The target is Cx9C motif-containing protein 4, a mitochondrial protein from Trichosporonaceae.

Target sequence: MSTQACQAEACAIQACLDRNGYNEAKCQSAVRKLYECCADMYARADAAGKSAEEAKSPSCPFPAIVQRKLKQFEREGV

Starting nanobody, numbered sequentially along the chain: QVQLVESGGGLVQPGGSLRLSCAASGFTISDYYVSWVRQAPGEGFEWVSSISSSGSVTDGDSAKGRFTTSRDDAKNTLYLQMSNLQPEDTGVYYCATFKISRDEGPSVSWGQGTQVTVSS

Computed backbone of the complex, before any changes:
């Protein structure tokens, strides 16, 4: 069984939801950390000559989504 | 299309029992964490319990000793067996699942809720 990229960050979001009664607003820091991990995964794959399809993870949205959300988090100070 | 539909709520006297159902469609319920969450009138949401893909149940404080969460994979349905119900258990009970999609990223899908009223 292979380790999936950013699975720990995805699990952290679930743990946060459990602690906070599924109040998504209280878990946006954990969501940001997932997107940061996914951006790093895509950057490492690109440096290694891999396409985004080759690097994909069940825990990570498409690269365009990742970049859009990270810019949003930076603007909002999350 | 992902849907969660709760049912089984109703009016019950204190000390009574109810079994809630959450029928899932558009996804396989056993592939995800799925949770029961409730909201009392005028209050915020309170996590009740979750079941993992492996079938491991984690209970919140309100569920311990009184509520049992289970899943029927053949029916793609989550259950909450509630016993010894008290007026403070009154509220709308939702099932919810956390998913990460490639198009939308992490999000929570909610059912419409089913009303539980505990009153004499």
């Amino acid at each position: 069984m292979s380790t999936q990229a950013c699975q720990a960050e995805a699990c952290a979001i679930q743990a946060c939801l459990d602690r906070n009664g599924y109040n998504e607003a209280k878990c946006q820091s954990a969501v940001r950390k997932l997107y940061e991990c996914c951006a790093d995964m895509y950057a490492r794959a690109d440096a290694a000559g891999k396409s985004a399809e080759e690097a994909k993870s069940p825990s990570c949205p498409f690269p365009a989504i990742v970049q859009r959300k990270l810019k949003q988090f930076e603007r909002e100070g999350v | 299309q992902v849907q969660l539909v709760e049912s089984g709520g109703g009016l019950v006297q204190p000390g009574g029992s109810l079994r809630l159902s959450c029928a899932a469609s558009g996804f396989t319920i056993s592939d995800y964490y799925v949770s029961w969450v409730r909201q009392a009138p005028g209050e915020g949401f309170e996590w009740v319990s979750s079941i993992s893909s492996s079938g491991s149940v984690t209970d919140g404080d309100s569920a311990k000793g009184r509520f049992t969460t289970s899943r029927d994979d053949a029916k793609n349905t989550l259950y909450l067996q509630m016993s010894n119900l008290q007026p403070e258990d009154t509220g709308v009970y939702y099932c919810a699942t956390f998913k990460i999609s490639r198009d939308e990223g992490p999000s929570v899908s909610w059912g419409q809720g089913t009303q539980v009223t505990v009153s004499s």

All structures and outcomes here come from computational predictions of the binding interface, not from measurements.

## Round 1: positions 35 and 108

The first substitutions in the nanobody were serine 35 to aspartate and valine 108 to phenylalanine. Ser35, in CDR1, had hydrogen-bonded to the target's Tyr22, while Val108, in CDR3, lay against the target's Leu17, Tyr22 and Glu24. The variant came out far behind the starting design in the prediction. It could not be placed reliably, perhaps because of the added charge or bulk.

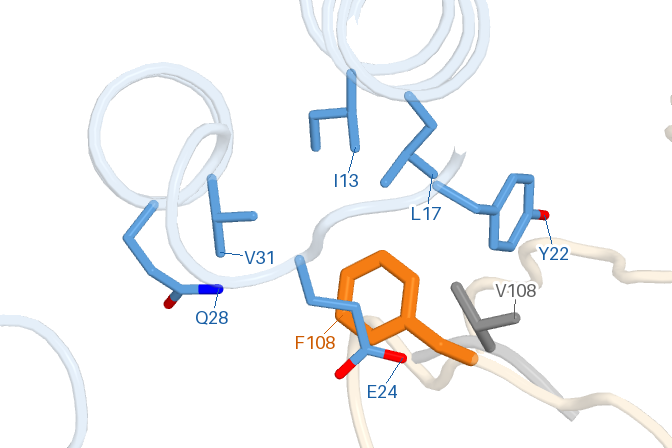
Valine 108 to phenylalanine near the target's Leu17, Tyr22 and Glu24, with the old side chain gray, the new one orange and target residues blue. Here and below, any dashes link polar atoms that lie close in one sampled model; the text follows the consensus of the predictions, so the two can differ.

## Round 2: positions 103 and 105

Aspartate 103 to glutamate was paired with glycine 105 to histidine. The aspartate had grazed the target's Phe62 and Ile65, the glycine its Tyr35 and Pro61. Predicted binding weakened sharply, and no dependable pose emerged. CDR3 may need glycine's flexibility here.

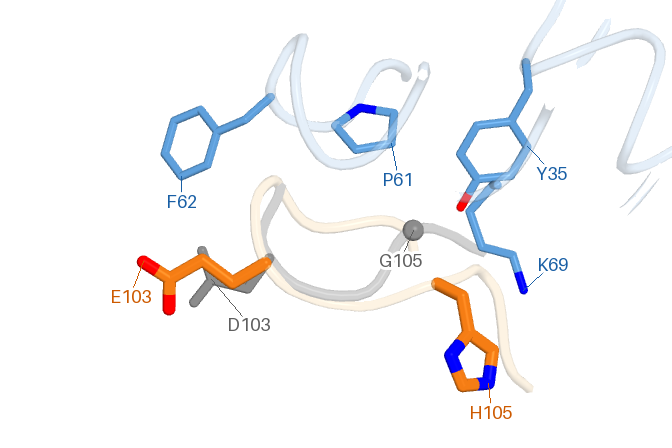
Aspartate 103 to glutamate and glycine 105 to histidine, near target Tyr35, Pro61 and Phe62.

## Round 3: positions 102 and 108

Next came arginine 102 to lysine and valine 108 to isoleucine. Arg102 had touched the target's Lys56 and Phe62, bonding backbone to backbone with the latter. Predicted binding was essentially unchanged, so the starting design remained the incumbent. Lys102 kept that bond and added others to the target backbone at Ser57 and Cys60, while Ile108 inherited valine's partners.

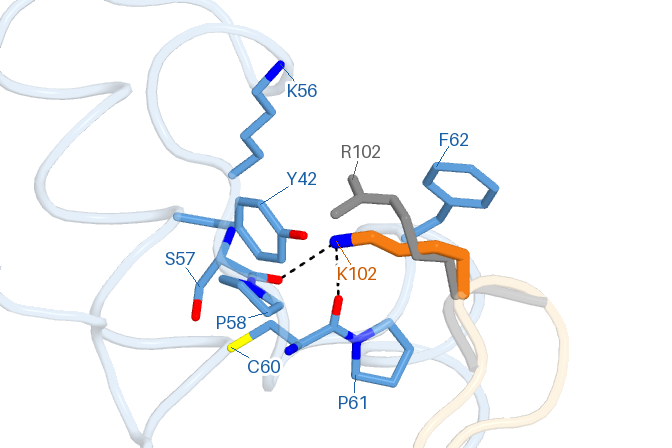
Arginine 102 to lysine beside target Ser57, Cys60 and Phe62.

## Round 4: positions 35, 100, 101 and 108

This round combined serine 35 to phenylalanine, isoleucine 100 to histidine, serine 101 to tyrosine and valine 108 to methionine. Ile100 had rested on the target's Ala10 and Ser59, and Ser101 had brushed its Pro61. The set was predicted to destabilize the complex severely. Crowding is plausible, but there was no reliable pose to inspect.

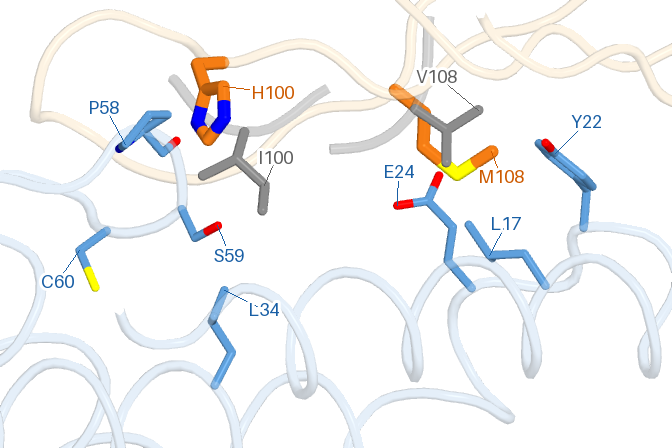
Isoleucine 100 to histidine and valine 108 to methionine, laid onto the earlier design's pose near target Leu17, Tyr22 and Ser59.

## Round 5: positions 33 and 102

Tyrosine 33 to leucine replaced a ring lying against the target's Gln14, and arginine 102 to glutamine removed a charge beside its Lys56. The pair was predicted to improve binding and became the incumbent. Leu33 only skimmed Gln14 and Tyr22, and Gln102 kept the hold on Phe62. These contacts do not explain the gain.

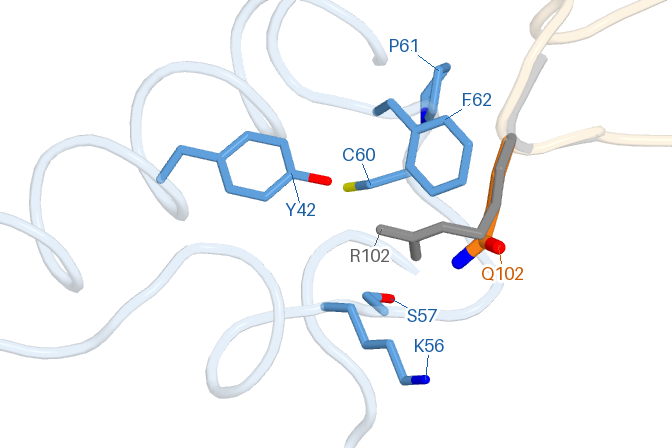
Arginine 102 to glutamine near target Lys56 and Phe62.

## Round 6: positions 33 and 98

Leucine 33 to phenylalanine accompanied phenylalanine 98 to leucine, whose old ring had covered the target's Ile13, Gln14 and Leu17. This variant came out ahead in the prediction and was carried forward.

Phe33 packed against target Cys11 and Gln14, and Leu98 gained a backbone hydrogen bond to Gln14. The binder's Ser35 left Tyr22 to bond with Gln14 and Asp18, and its Trp47 also bonded to Asp18. A smaller residue at 98 may have let this helix settle differently.

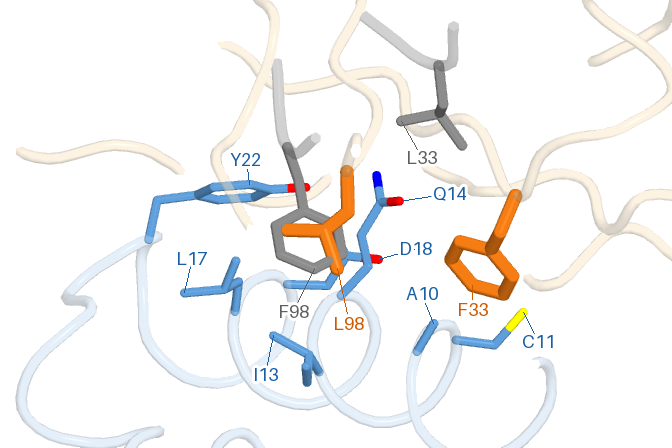
Phenylalanine 98 to leucine and leucine 33 to phenylalanine around target Cys11, Ile13 and Gln14.

## Round 7: positions 33 and 100

Phenylalanine 33 to proline came with isoleucine 100 to alanine, at a site spanning the target's Ala10, Ser59, Cys60 and Pro61. The modelled complex was greatly destabilized. Pro33 still touched Cys11 and Gln14, but Ala100 reached only Ser59, suggesting that lost packing contributed.

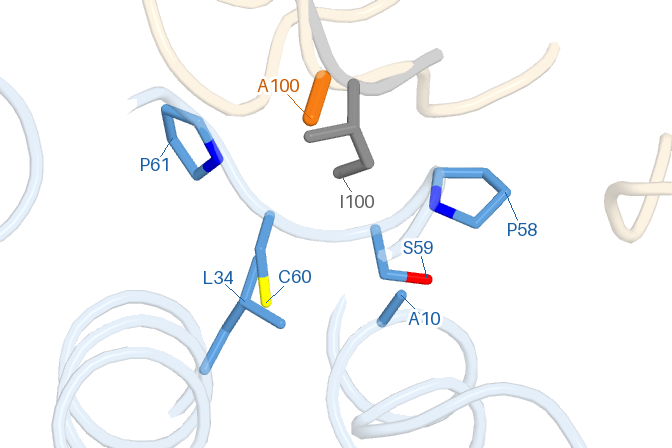
Isoleucine 100 to alanine beside target Ser59, Cys60 and Pro61.

## Round 8: positions 35 and 100

Serine 35 to glycine removed the hydroxyl bonded to the target's Gln14 and Asp18, while isoleucine 100 to threonine put a polar group by its Pro61 loop. The variant fell far behind in the prediction, with no trustworthy pose. Lost hydrogen bonds, lost nonpolar surface or both could be responsible.

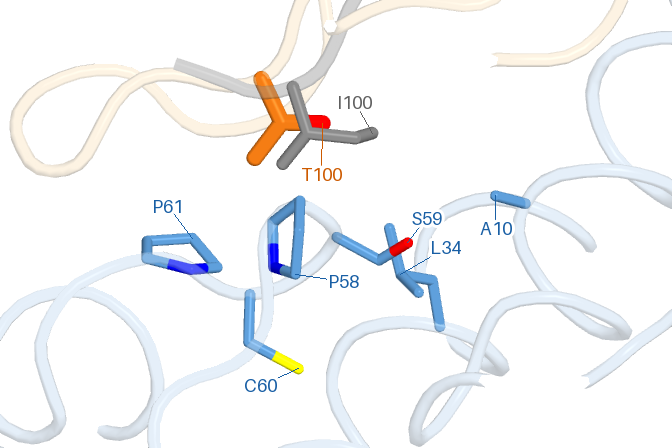
Isoleucine 100 to threonine near target Ala10, Ser59 and Pro61.

## Round 9: positions 33, 34, 35 and 50

The substitutions were phenylalanine 33 to threonine, valine 34 to histidine, serine 35 to asparagine and serine 50 to tryptophan. Phe33 had packed on the target's Gln14, Val34 had grazed it, and both serines had bonded to its Asp18. Predicted binding was badly impaired and the pose uncertain. Larger residues may not fit around Asp18.

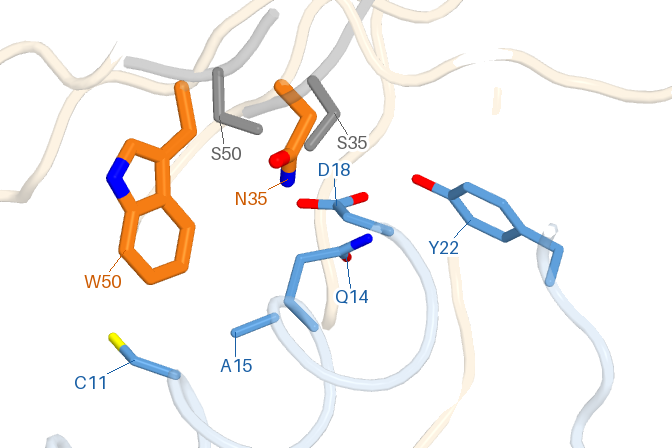
Serine 35 to asparagine and serine 50 to tryptophan near target Gln14 and Asp18.

## Round 10: positions 31 and 102

Aspartate 31 to serine altered a faint contact with the target's Gln7, and glutamine 102 to arginine restored the original residue beside its Phe62. The variant finished level in the prediction and was not kept. Contacts held steady, as expected if position 102 works mainly through its backbone.

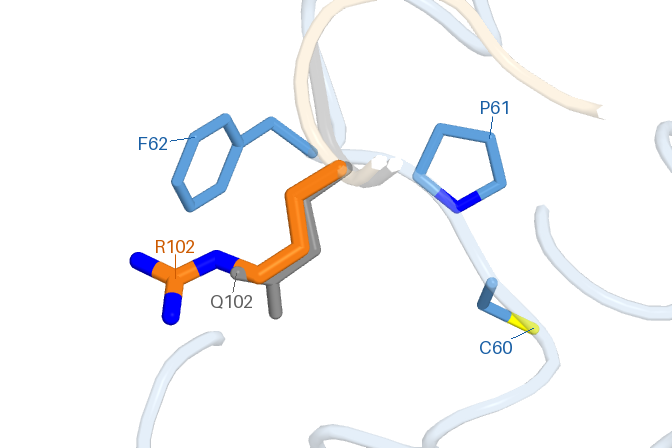
Glutamine 102 to arginine beside target Pro61 and Phe62.

## Round 11: positions 102 and 103

Glutamine 102 to phenylalanine and aspartate 103 to tyrosine changed two neighbors of the target's Phe62. Predicted binding hardly moved, and the incumbent stayed. Both rings packed on Phe62, and Phe102 reached target Lys56, but the extra contact apparently added little.

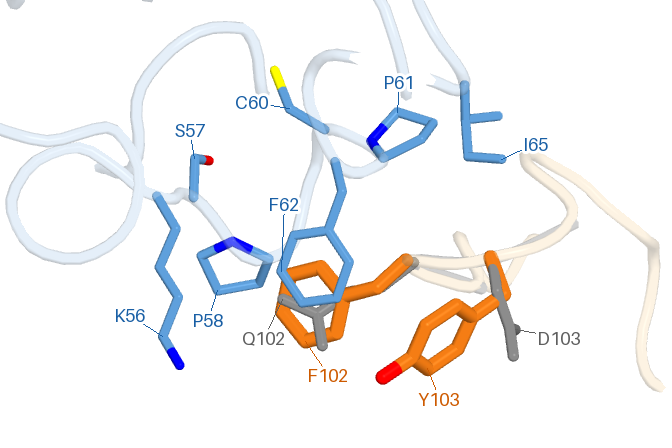
Glutamine 102 to phenylalanine and aspartate 103 to tyrosine near target Lys56 and Phe62.

## Round 12: positions 32, 33, 103 and 108

This round joined tyrosine 32 to histidine, phenylalanine 33 to tyrosine, aspartate 103 to glutamate and valine 108 to isoleucine. Tyr32 had no steady partner; on the target, Phe33 met Cys11 and Gln14, Asp103 grazed Phe62, and Val108 touched Tyr22. Together they were predicted to strengthen binding, giving a new incumbent.

Tyr33 hydrogen-bonded to Asp18, Glu103 packed on Phe62, and Ile108 spanned Gln14, Leu17 and Tyr22. His32 still had no steady partner, while the binder's Asp31 gained a backbone bond to Gln7. Any of these new contacts may have helped.

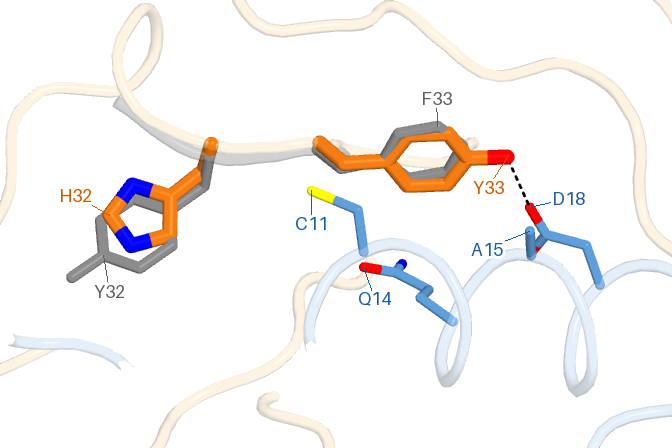
Phenylalanine 33 to tyrosine and tyrosine 32 to histidine, with target Gln14, Ala15 and Asp18.

## Round 13: positions 33, 58, 98 and 100

Tyrosine 33 to leucine, threonine 58 to aspartate, leucine 98 to isoleucine and isoleucine 100 to glycine came together. The old residues had respectively bonded to the target's Asp18, grazed Arg19, packed on Ala10 and Ile13, and covered Ser59 through Pro61. Binding was predicted to weaken greatly. Ile98 kept its backbone bond, but Leu33 could not bond to Asp18 and Gly100 merely brushed target Pro58, both plausible costs.

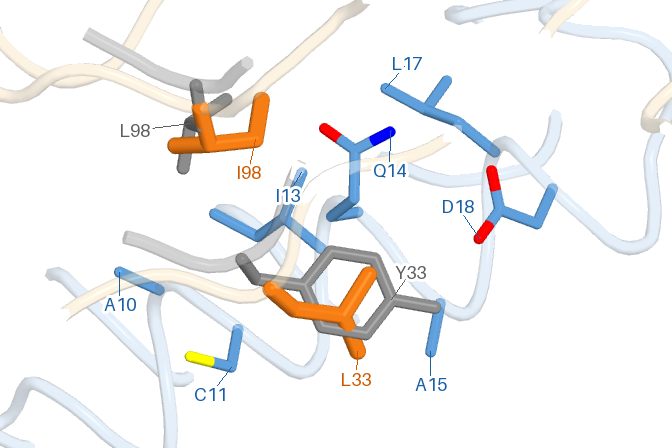
Tyrosine 33 to leucine and leucine 98 to isoleucine near target Ile13, Gln14 and Asp18.

## Round 14: positions 35, 53, 98 and 108

Serine 35 to glycine was tried with serine 53 to isoleucine, leucine 98 to phenylalanine and isoleucine 108 to glutamine. All the old residues but Ser53, which had no steady partner, contacted the target's Gln14. The variant came out far behind in the prediction. Gly35 and Phe98 lacked their predecessors' hydrogen bonds, and Gln108 kept only Tyr22, so the grip on the helix probably loosened.

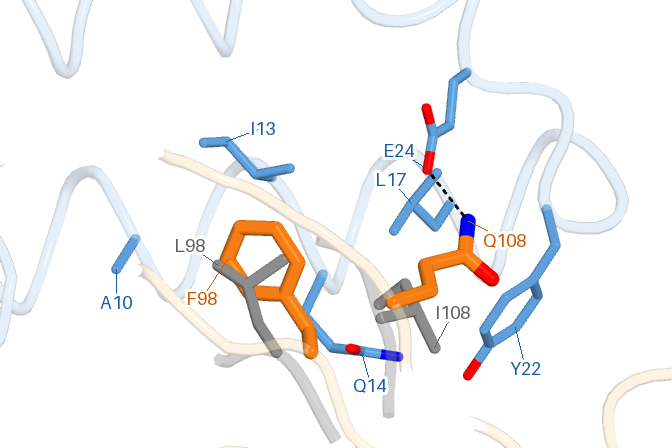
Leucine 98 to phenylalanine and isoleucine 108 to glutamine near target Gln14, Leu17 and Tyr22.

## Round 15: positions 33 and 101

Tyrosine 33 to phenylalanine deleted the hydroxyl facing the target's Asp18, and serine 101 to arginine changed a residue skimming its Pro61. The pair was predicted to impair binding. Arg101 stayed peripheral, while Phe33 packed on Cys11 and Gln14 without the Asp18 bond, making the hydroxyl the likelier loss.

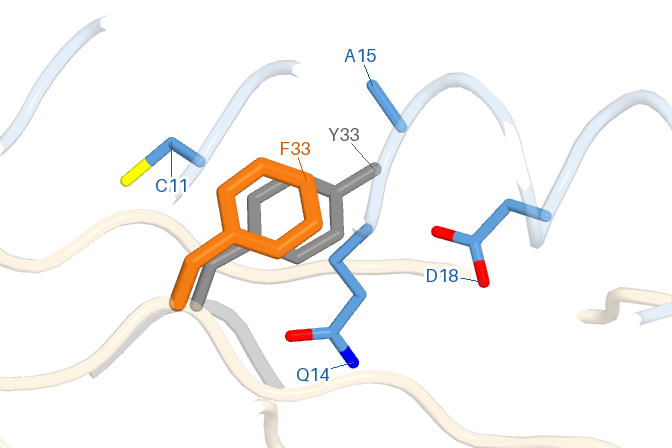
Tyrosine 33 to phenylalanine near target Cys11, Gln14 and Asp18.

## Round 16: positions 33 and 103

Tyrosine 33 to lysine and glutamate 103 to tyrosine replaced partners of the target's Asp18 and Phe62, respectively. The prediction put this variant behind. Tyr103 still met Phe62, but Lys33 touched only Gln14 and formed no salt bridge with Asp18. Opposite charge apparently could not replace a well-placed hydroxyl.

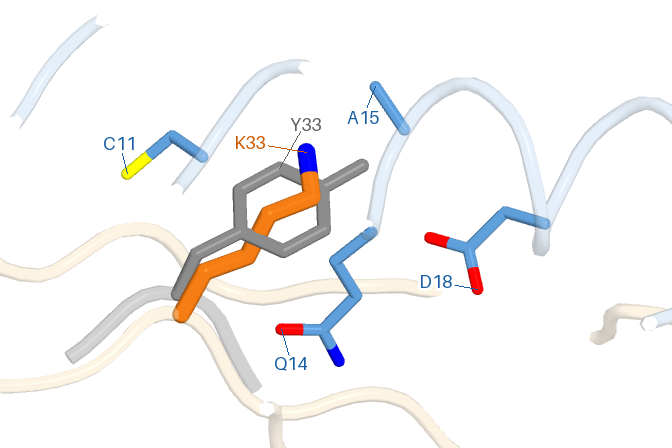
Tyrosine 33 to lysine near target Gln14 and Asp18.

## Round 17: positions 98, 102, 103 and 108

Leucine 98 to phenylalanine and isoleucine 108 to valine, both at the target's Gln14, joined glutamine 102 to proline and glutamate 103 to aspartate, both at its Phe62. The complex was predicted to be much less stable. The Phe62 contacts survived, but the binder's Ser35 swapped Gln14 for Tyr22, and Tyr33 lost its Asp18 bond. This echoed the starting arrangement, suggesting again that a ring at 98 disfavors the newer hydrogen bonds.

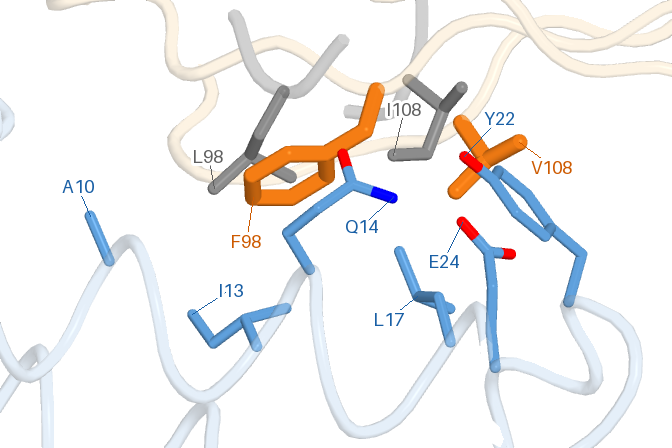
Leucine 98 to phenylalanine and isoleucine 108 to valine near target Gln14, Leu17 and Tyr22.

## Round 18: positions 53, 98, 100 and 108

Serine 53 to tyrosine, at a free CDR2 position, accompanied leucine 98 to threonine, isoleucine 100 to leucine and isoleucine 108 to leucine, which had contacted the target's Ile13, Pro61 and Gln14, respectively. Predicted binding weakened. Tyr53 reached target Ser2, Gln7 and Cys11, and Thr98 added bonds to Gln14. However, Leu100 lost Cys60 and Pro61, and the binder's Tyr33, Ser35 and Ala96 lost hydrogen bonds, which probably outweighed the gains.

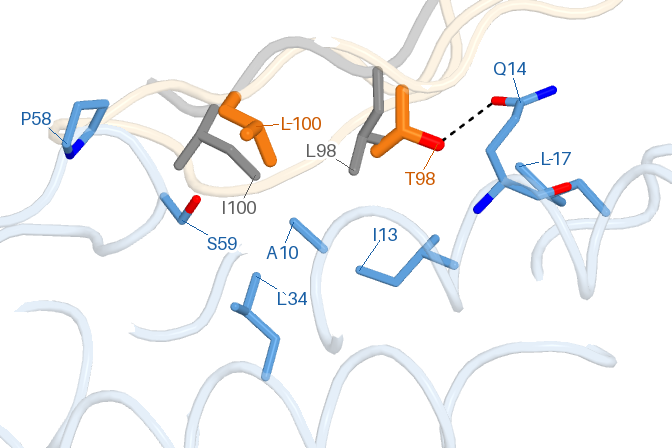
Isoleucine 100 to leucine and leucine 98 to threonine near target Ala10, Gln14 and Ser59.

## What this target wants

The best design was the one from round 12, far ahead of the start in the prediction. It carried His32, Leu98, Gln102, Glu103 and Ile108, with tyrosine back at 33.

Final sequence: QVQLVESGGGLVQPGGSLRLSCAASGFTISDHYVSWVRQAPGEGFEWVSSISSSGSVTDGDSAKGRFTTSRDDAKNTLYLQMSNLQPEDTGVYYCATLKISQEEGPSISWGQGTQVTVSS

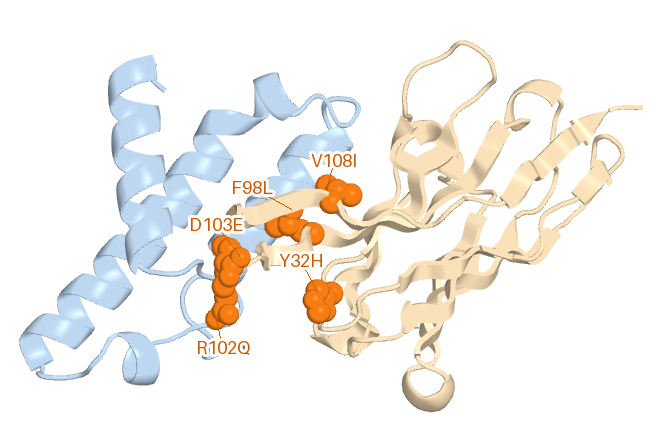
The final complex, with the target pale blue, the binder pale orange and side chains that differ from the start as orange spheres.

The predictions favor hydrogen bonds around the target's Gln14 and Asp18, supplied by the binder's Tyr33, Ser35, Trp47 and Ser50 and the backbone at 96 and 98. They also favor medium-sized nonpolar side chains in CDR3: Leu98 against the target's Ala10 and Ile13, Ile100 across its Ser59 to Pro61 loop, and Ile108 on its Leu17 and Tyr22. The binder's Val37, Phe45 and Trp110 surround that tyrosine, and its Pro106 rests on target Ile13, Leu34 and Tyr35. Position 102 tolerated several side chains while its backbone held the target's Phe62.

Although substitutions were always tested in combination, the predictions argue against replacing the binder's Ser35 or Ile100, returning phenylalanine to 98, or giving up Tyr33 once it reaches Asp18.